# Editing a minibinder against a DprA winged helix domain

The target is a DprA winged helix domain-containing protein from Breoghania sp. L-A4, possibly just one domain of the full protein. Its binding site centers on a helix with both hydrophobic and charged side chains, flanked by loops and another helical stretch.

Target sequence: MRPRILTDQRAPRRALERNATSVLAGLADLYAAHPGGITAAVLIAAHGLHLRSASIVLIELVVSRQVAFHATPQGYVTAVWPLDALPPMGADERTLLRLVATEVRAGPVSIDRLATVSAVSRSVTAVLASRLAVKGVLSLVETRSGRTVQITERYRDAR

Starting binder, 84 residues: DEIQIILKAIGGFMELFGLDKEEYFSENVPSSNDKDIVKQMIDFFEKQLEKAIKNGDSEDDIDAYEYFIEVLKDALKEVEEEEQ

Structure prediction before any mutation:
């Protein structure tokens, strides 16, 4: 699978395509300001778009494969963020991820070890790890000695 | 896959703005074939574009319909080339 814009060889023709290009150029700055992801509301406020135009811009960014995104089961694109950035996550998920990144230098890390080191219950640690796994940030592996976690290949360099 | 992402994204837009309630869809037979669904969407948006031009609807609506038609036709072309 390859990322692409429809073509690199032509300028955007429609206002929506120009708007999408402008949003993409500033996407990292927008995401830093909106760590929950870039929603239609963010585009309305930051780029002066109406809801309909903002919704189409989100679709263009997704269709052109220039962004990571979340959509509802019905297909409505709710948020986008840069492809190479970590997905939106809560503070407790970020704290666990930092701990995992530190601990996996010697290999995959058990849930029990993460809970012990962080002084957080095993059950809470497992829930947070599962949430990060759903987001594609961690992989969970059952071993004979228990459940272990590893950072996925996509995010491995996110020290 | 790619065509499913496109169909869901445009379908989600249609649901959000009530386009899936248009008279055209009340008479359609259900289809599980993605290629047939794309062709139905192209036909739908081409008819919406004709109406928008005739009625003097906003440039934003006309641009949106033209955009969706282009995206759907490109997707259909790629699917048909892979089947060759």
């Amino acid at each position: 699978m390859r990322p692409r814009i429809l073509t690199d060889q032509r300028a955007p023709r429609r206002a929506l395509e120009r708007n999408a290009t402008s949003v993409l150029a500033g996407l990292a700055d927008l995401y830093a300001a909106h760590p929950g992801g870039i929603t239609a509301a963010v585009l309305i406020a930051a780029h002066g778009l109406h809801l309909r135009s903002a919704s189409i811009v989100l679709i263009e960014l997704v269709v052109s494969r220039q962004v990571a995104f979340h959509a509802t089961p019905q297909g409505y694109v709710t948020a986008v963020w840069p492809l190479d950035a970590l997905p939106p996550m809560g503070a407790d998920e970020r704290t666990l991820l930092r701990l995992v990144a530190t601990e996996v230098r010697a290999g995959p890390v058990s849930i029990d070890r993460l809970a012990t080191v962080s002084a957080v219950s095993r059950s809470v640690t497992a829930v947070l790890a599962s949430r990060l796994a759903v987001k594609g940030v961690l992989s969970l592996v059952e071993t004979r000695s228990g459940r272990t976690v590893q950072i996925t290949e996509r995010y491995r360099d996110a020290r | 896959d790619e065509i499913q992402i496109i169909l869901k994204a445009i379908g989600g837009f249609m649901e959000l703005f009530g386009l899936d309630k248009e008279e055209y869809f009340s008479e359609n037979v259900p289809s599980s074939n993605d290629k047939d669904i794309v062709k139905q969407m192209i036909d739908f948006f081409e008819k919406q574009l004709e109406k928008a031009i005739k009625n003097g609807d906003s440039e934003d609506d006309i641009d949106a319909y033209e955009y969706f038609i282009e995206v759907l036709k490109d997707a259909l072309k790629e699917v048909e080339e892979e089947e060759q």

The binder faces the site with helices 1 and 4. Each variant is built on the best design so far, the incumbent, and compared with it. All structures and binding effects here are computed, not measured.

## F to T at position 13

It seems from the prediction that F to T at position 13 is highly unfavorable to binding. In binder helix 1, F13 lies against the target's R52, S55, I56 and I59. With threonine, no reliable binding pose emerges, probably because so short a side chain cannot cover that surface.

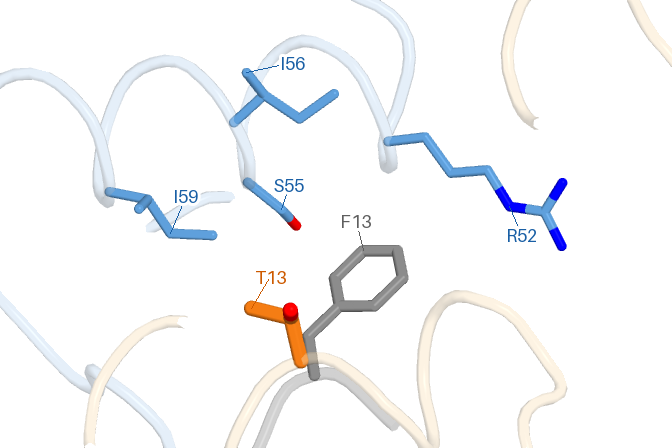
F to T at position 13 beside target R52, S55, I56 and I59, with the old side chain gray, the new one orange and target residues blue. Only one of the repeated predictions is pictured each time, with dashes for its possible hydrogen bonds; a bond that most other predictions lack is treated as absent in the text.

## A to F at position 64

The modelled complex bearing A to F at position 64 is likely looser than the incumbent's. This helix 4 alanine only grazes target I56, whereas phenylalanine packs against it, and binder E15 shifts from target Q74 to Y76. The ring may be bulky enough to nudge the binder out of place.

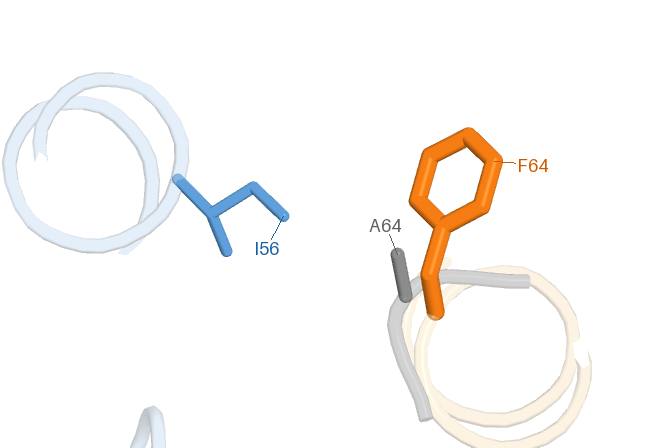
A to F at position 64, with target I56.

## I to E at position 5, V to L at position 29

With I to E at position 5 and V to L at position 29, predicted engagement with the target fades sharply. Binder I5 brushes target V62 and F69, while V29 sits in a loop without lasting target contact. The variant has no dependable pose. A charge beside hydrophobic residues could be costly, but the edits cannot be separated.

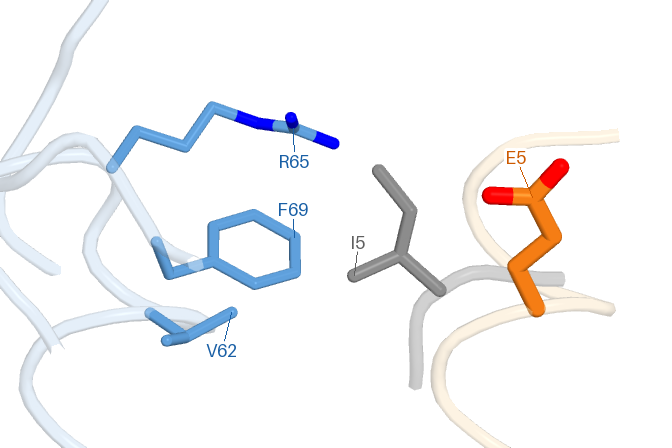
I to E at position 5, overlaid on the earlier pose, with target V62, R65 and F69.

## E to I at position 70

With the incumbent as the baseline, E to I at position 70 greatly lowers predicted affinity. E70, in helix 4, forms a salt bridge with target R14, though it also lies near the like-charged target E17. Isoleucine cannot pair with arginine, which may explain why the model finds no convincing pose.

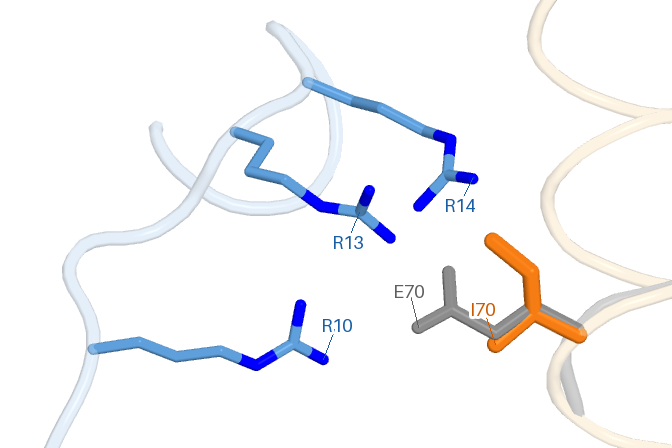
E to I at position 70, overlaid on the earlier pose, with target R10, R13 and R14.

## E to R at position 15, F to A at position 17

Swapping in E to R at position 15 and F to A at position 17 is expected to leave a much weaker binder. In helix 1, E15 rests on target Q74, and F17 on target L51, R52 and S55. The variant cannot be placed with confidence. Losing the ring is a plausible cause, though the charge reversal may contribute.

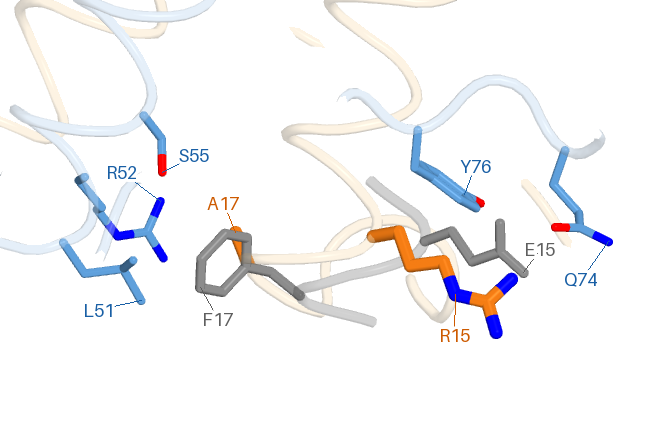
F to A at position 17 and E to R at position 15, with target L51, R52, S55, Q74 and Y76.

## D to E at position 60, A to T at position 64

Together, D to E at position 60 and A to T at position 64 seem favorable to predicted binding. Binder D60 has no stable target contact, but the longer glutamate hydrogen-bonds to target S53. Threonine packs on target I56, perhaps filling space without the bulk of phenylalanine, and binder D63 gains contact with target R14. Either edit could be responsible, and both carry forward in the new incumbent.

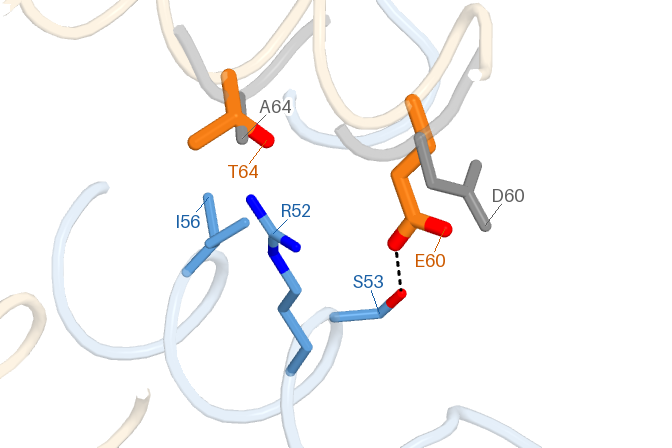
A to T at position 64 and D to E at position 60, with target R52, S53 and I56.

## L to I at position 16

The modelled complex with L to I at binder position 16 is likely about as tight as the incumbent's. Both isomers lean on target Y76 from helix 1, suggesting that branching matters little here. Leucine stays.

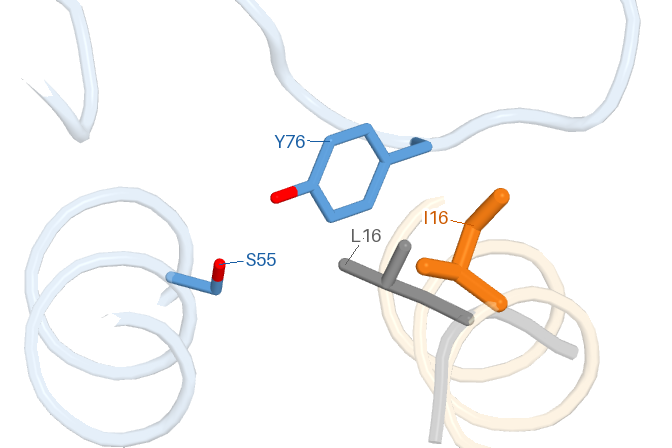
L to I at binder position 16, with target S55 and Y76.

## D to E at position 63, F to L at position 68

With D to E at position 63 and F to L at position 68, engagement likely fades in the model. Binder D63 packs on target R14, whereas glutamate only skims R13, R14 and A15. Binder F68 packs on target I59, whereas leucine just reaches I56. Thinner packing at either helix 4 position may outweigh the relief of binder E70 no longer sitting near target E17.

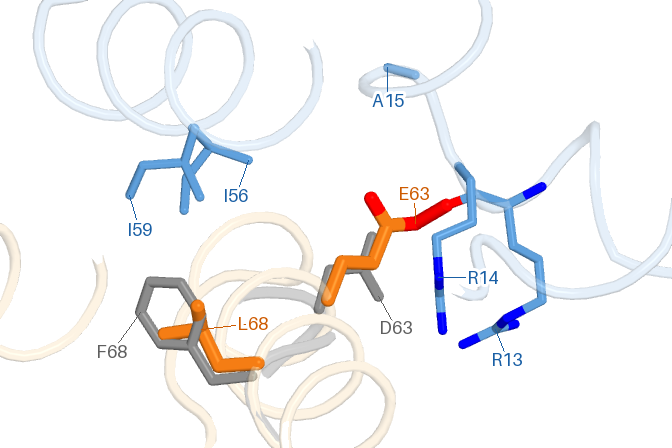
D to E at position 63 and F to L at position 68, with target R13, R14, A15, I56 and I59.

## E to M at position 15, E to H at position 78

Against the incumbent, E to M at position 15 and E to H at position 78 keep predicted affinity near baseline. Binder E15 gives up a faint contact with target Q74, and E78, in helix 4, gives up packing on target M1. Neither replacement holds a contact, so both positions look peripheral. The edits are not kept.

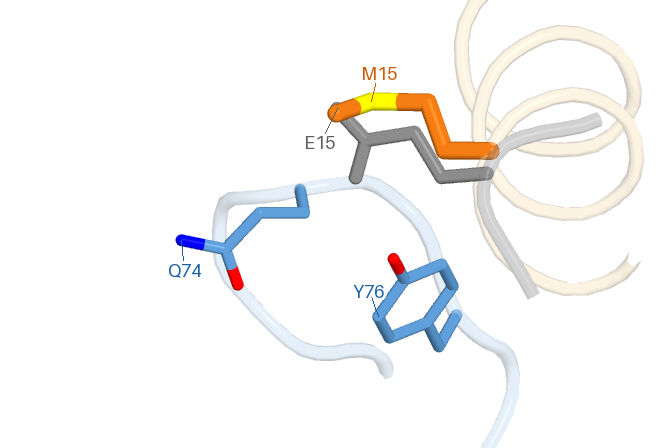
E to M at position 15, with target Q74 and Y76.

## F to L at position 17

Swapping in F to L at position 17 is predicted to leave a far weaker binder. No trustworthy pose remains to replace the ring's packing on target L51, R52 and S55. Leucine is still hydrophobic, so the size or flat face of phenylalanine probably matters.

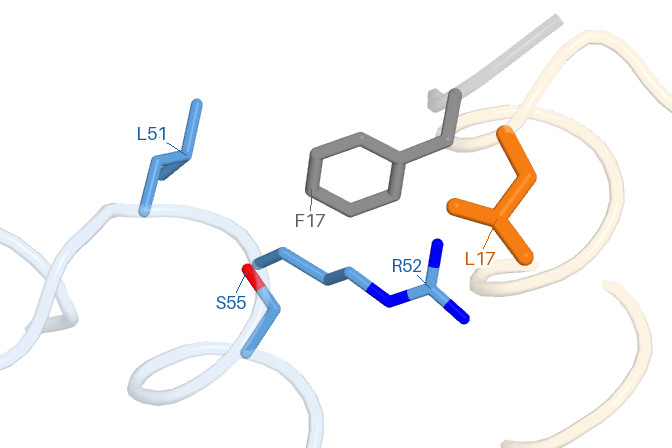
F to L at position 17, with target L51, R52 and S55.

## F to L at position 13

It seems that F to L at position 13 is strongly unfavorable to computed binding. As with threonine, the model cannot settle on a pose. The patch formed by target R52, S55, I56 and I59 apparently needs a broader side chain than either provides.

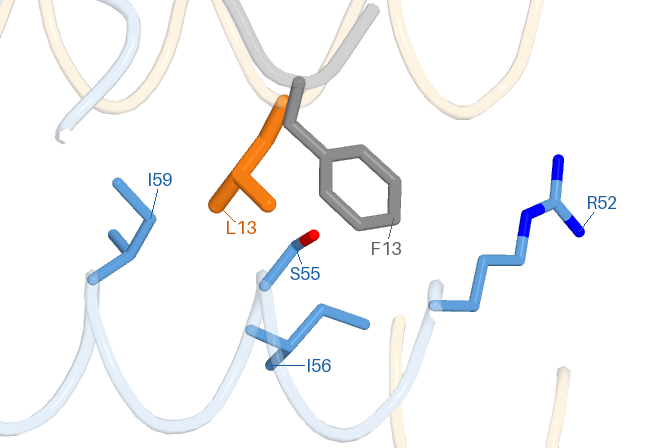
F to L at position 13, with target R52, S55, I56 and I59.

## L to K at position 16

The complex bearing L to K at binder position 16 is predicted to be tighter than the incumbent's. Lysine packs on target Y76 as leucine does, while binder A9 loses contact with target I59 and binder E60 loses its hydrogen bond to target S53. These contacts do not explain the gain, although lysine can lay its carbon chain on a ring and offer its charge to the ring or to water. This variant becomes the incumbent.

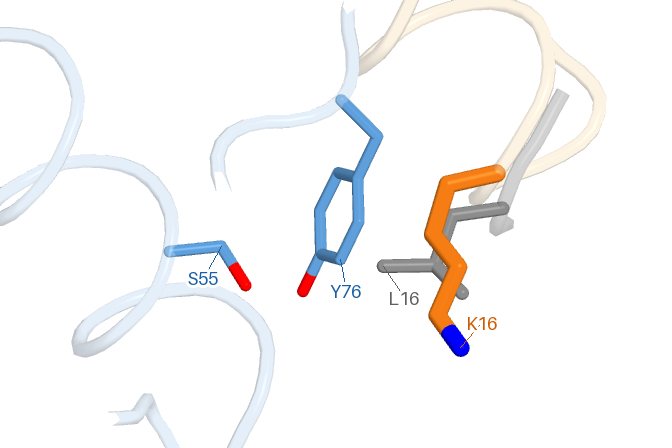
L to K at binder position 16, with target S55 and Y76.

## I to F at position 6

With I to F at position 6, predicted engagement falls steeply. Both residues pack on target V63 from helix 1, so the contacts alone give no reason. The larger, rigid ring may fit poorly where isoleucine sits comfortably.

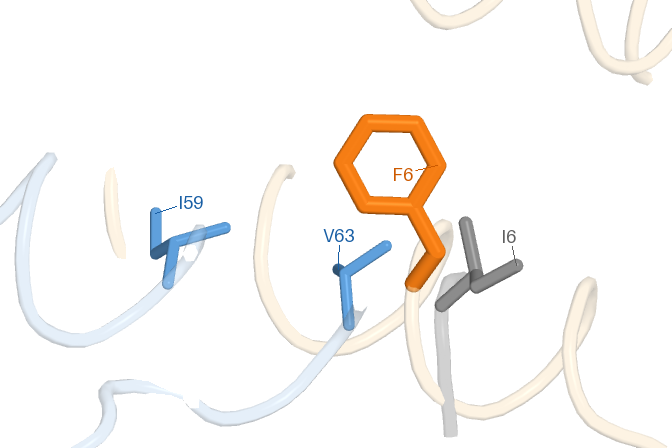
I to F at position 6, with target I59 and V63.

## Y to F at position 67, E to K at position 81

Relative to the incumbent, Y to F at position 67 and E to K at position 81 lower predicted affinity by a wide margin. From helix 4, Y67 packs on target R13, L16, I56 and E60 and hydrogen-bonds to that glutamate. Phenylalanine touches target I56, I59 and E60, losing the hydrogen bond and the reach to R13 and L16. Position 81 has no persistent contact either way, so the missing hydroxyl is the likelier cause, though it is not tested alone.

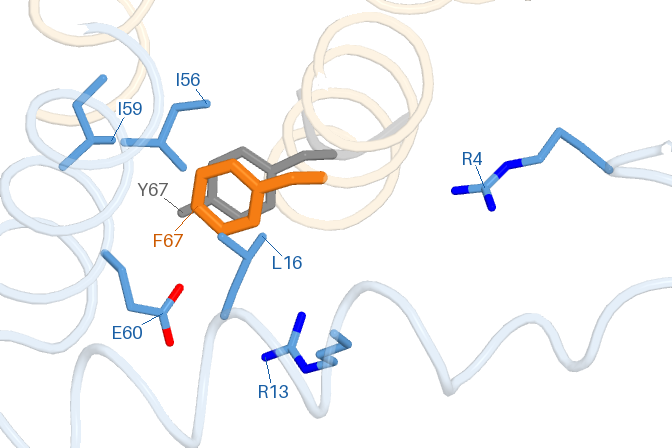
Y to F at position 67, with target R4, R13, L16, I56, I59 and E60.

## E to D at position 70

Swapping in E to D at position 70 should leave an equally good binder, by prediction. The incumbent's E70 now pairs with target R13, and aspartate keeps that salt bridge, while binder Y67 adds a hydrogen bond to the backbone of target E60. Set beside the isoleucine result, this suggests that charge matters more than length. Glutamate stays.

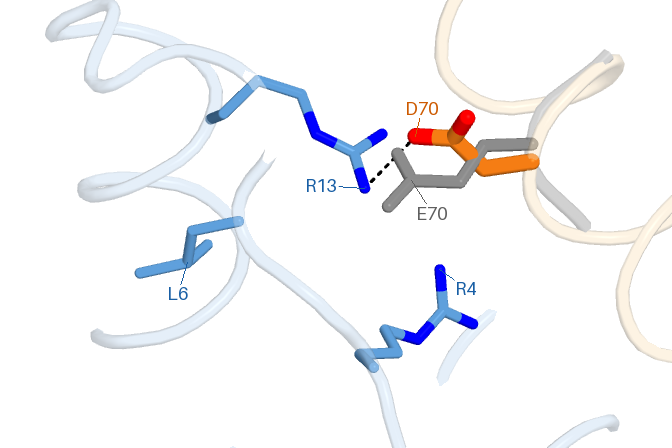
E to D at position 70, with target R4, L6 and R13.

## E to G at position 81

It seems that E to G at position 81 is inconsequential for predicted binding. Neither residue keeps contact with the target, and the end of helix 4 may tolerate glycine's flexibility. The incumbent is unchanged.

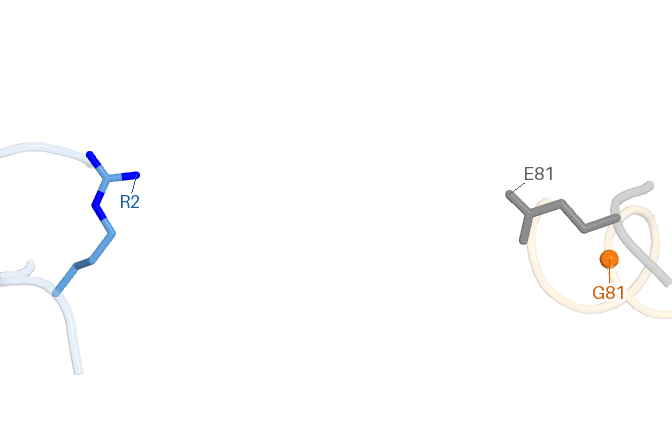
E to G at position 81, with target R2.

## I to W at position 6, V to W at position 71

The modelled complex with I to W at position 6 and V to W at position 71 is likely far looser than the incumbent's. Binder I6 and V71 both pack on target V63, from helices 1 and 4. Two tryptophans yield no credible pose, perhaps through crowding. That fits the phenylalanine result at position 6, but leaves the role of position 71 unresolved.

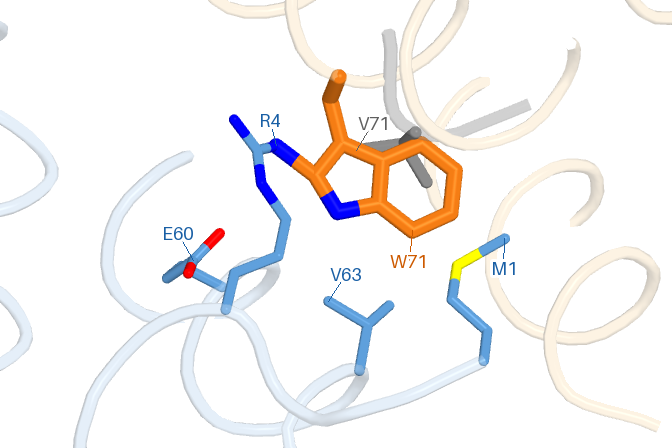
V to W at position 71, with target M1, R4, E60 and V63.

## What this target wants from a binder

The best design carries L to K at position 16, D to E at position 60 and A to T at position 64. It has a confidently modelled interface and is predicted to bind far better than the start.

Final sequence: DEIQIILKAIGGFMEKFGLDKEEYFSENVPSSNDKDIVKQMIDFFEKQLEKAIKNGDSEEDIDTYEYFIEVLKDALKEVEEEEQ

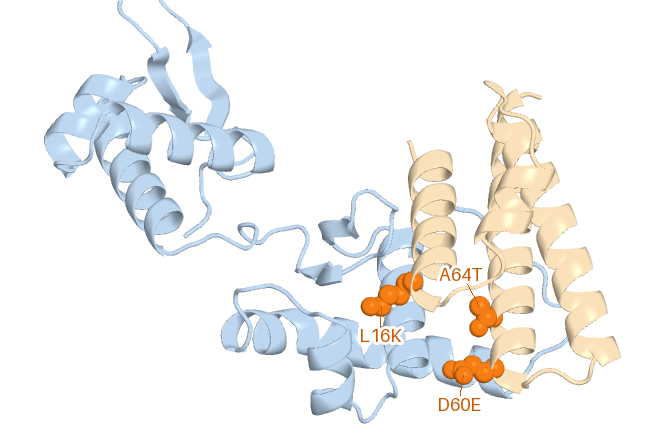
The final complex, with the target pale blue, the binder pale orange and side chains that differ from the start as orange spheres.

The predictions favor phenylalanines at binder positions 13 and 17, covering the target helix from L51 to I59. They favor compact aliphatic residues around target V63, most clearly I6, and an acid at position 70 facing a target arginine. Lysine is preferred at binder position 16, against target Y76.

Paired edits give less certain support to binder Y67, with its hydrogen bond to target E60, and to binder F68 on target I56 and I59. The same goes for binder E60 and T64, which both end up contacting target R52, as does binder D61 through a salt bridge.

Binder positions 15, 78 and 81 appear tolerant. The predictions argue against shrinking F13 or F17, removing the acid at 70, or putting aromatic rings at 6 or 64.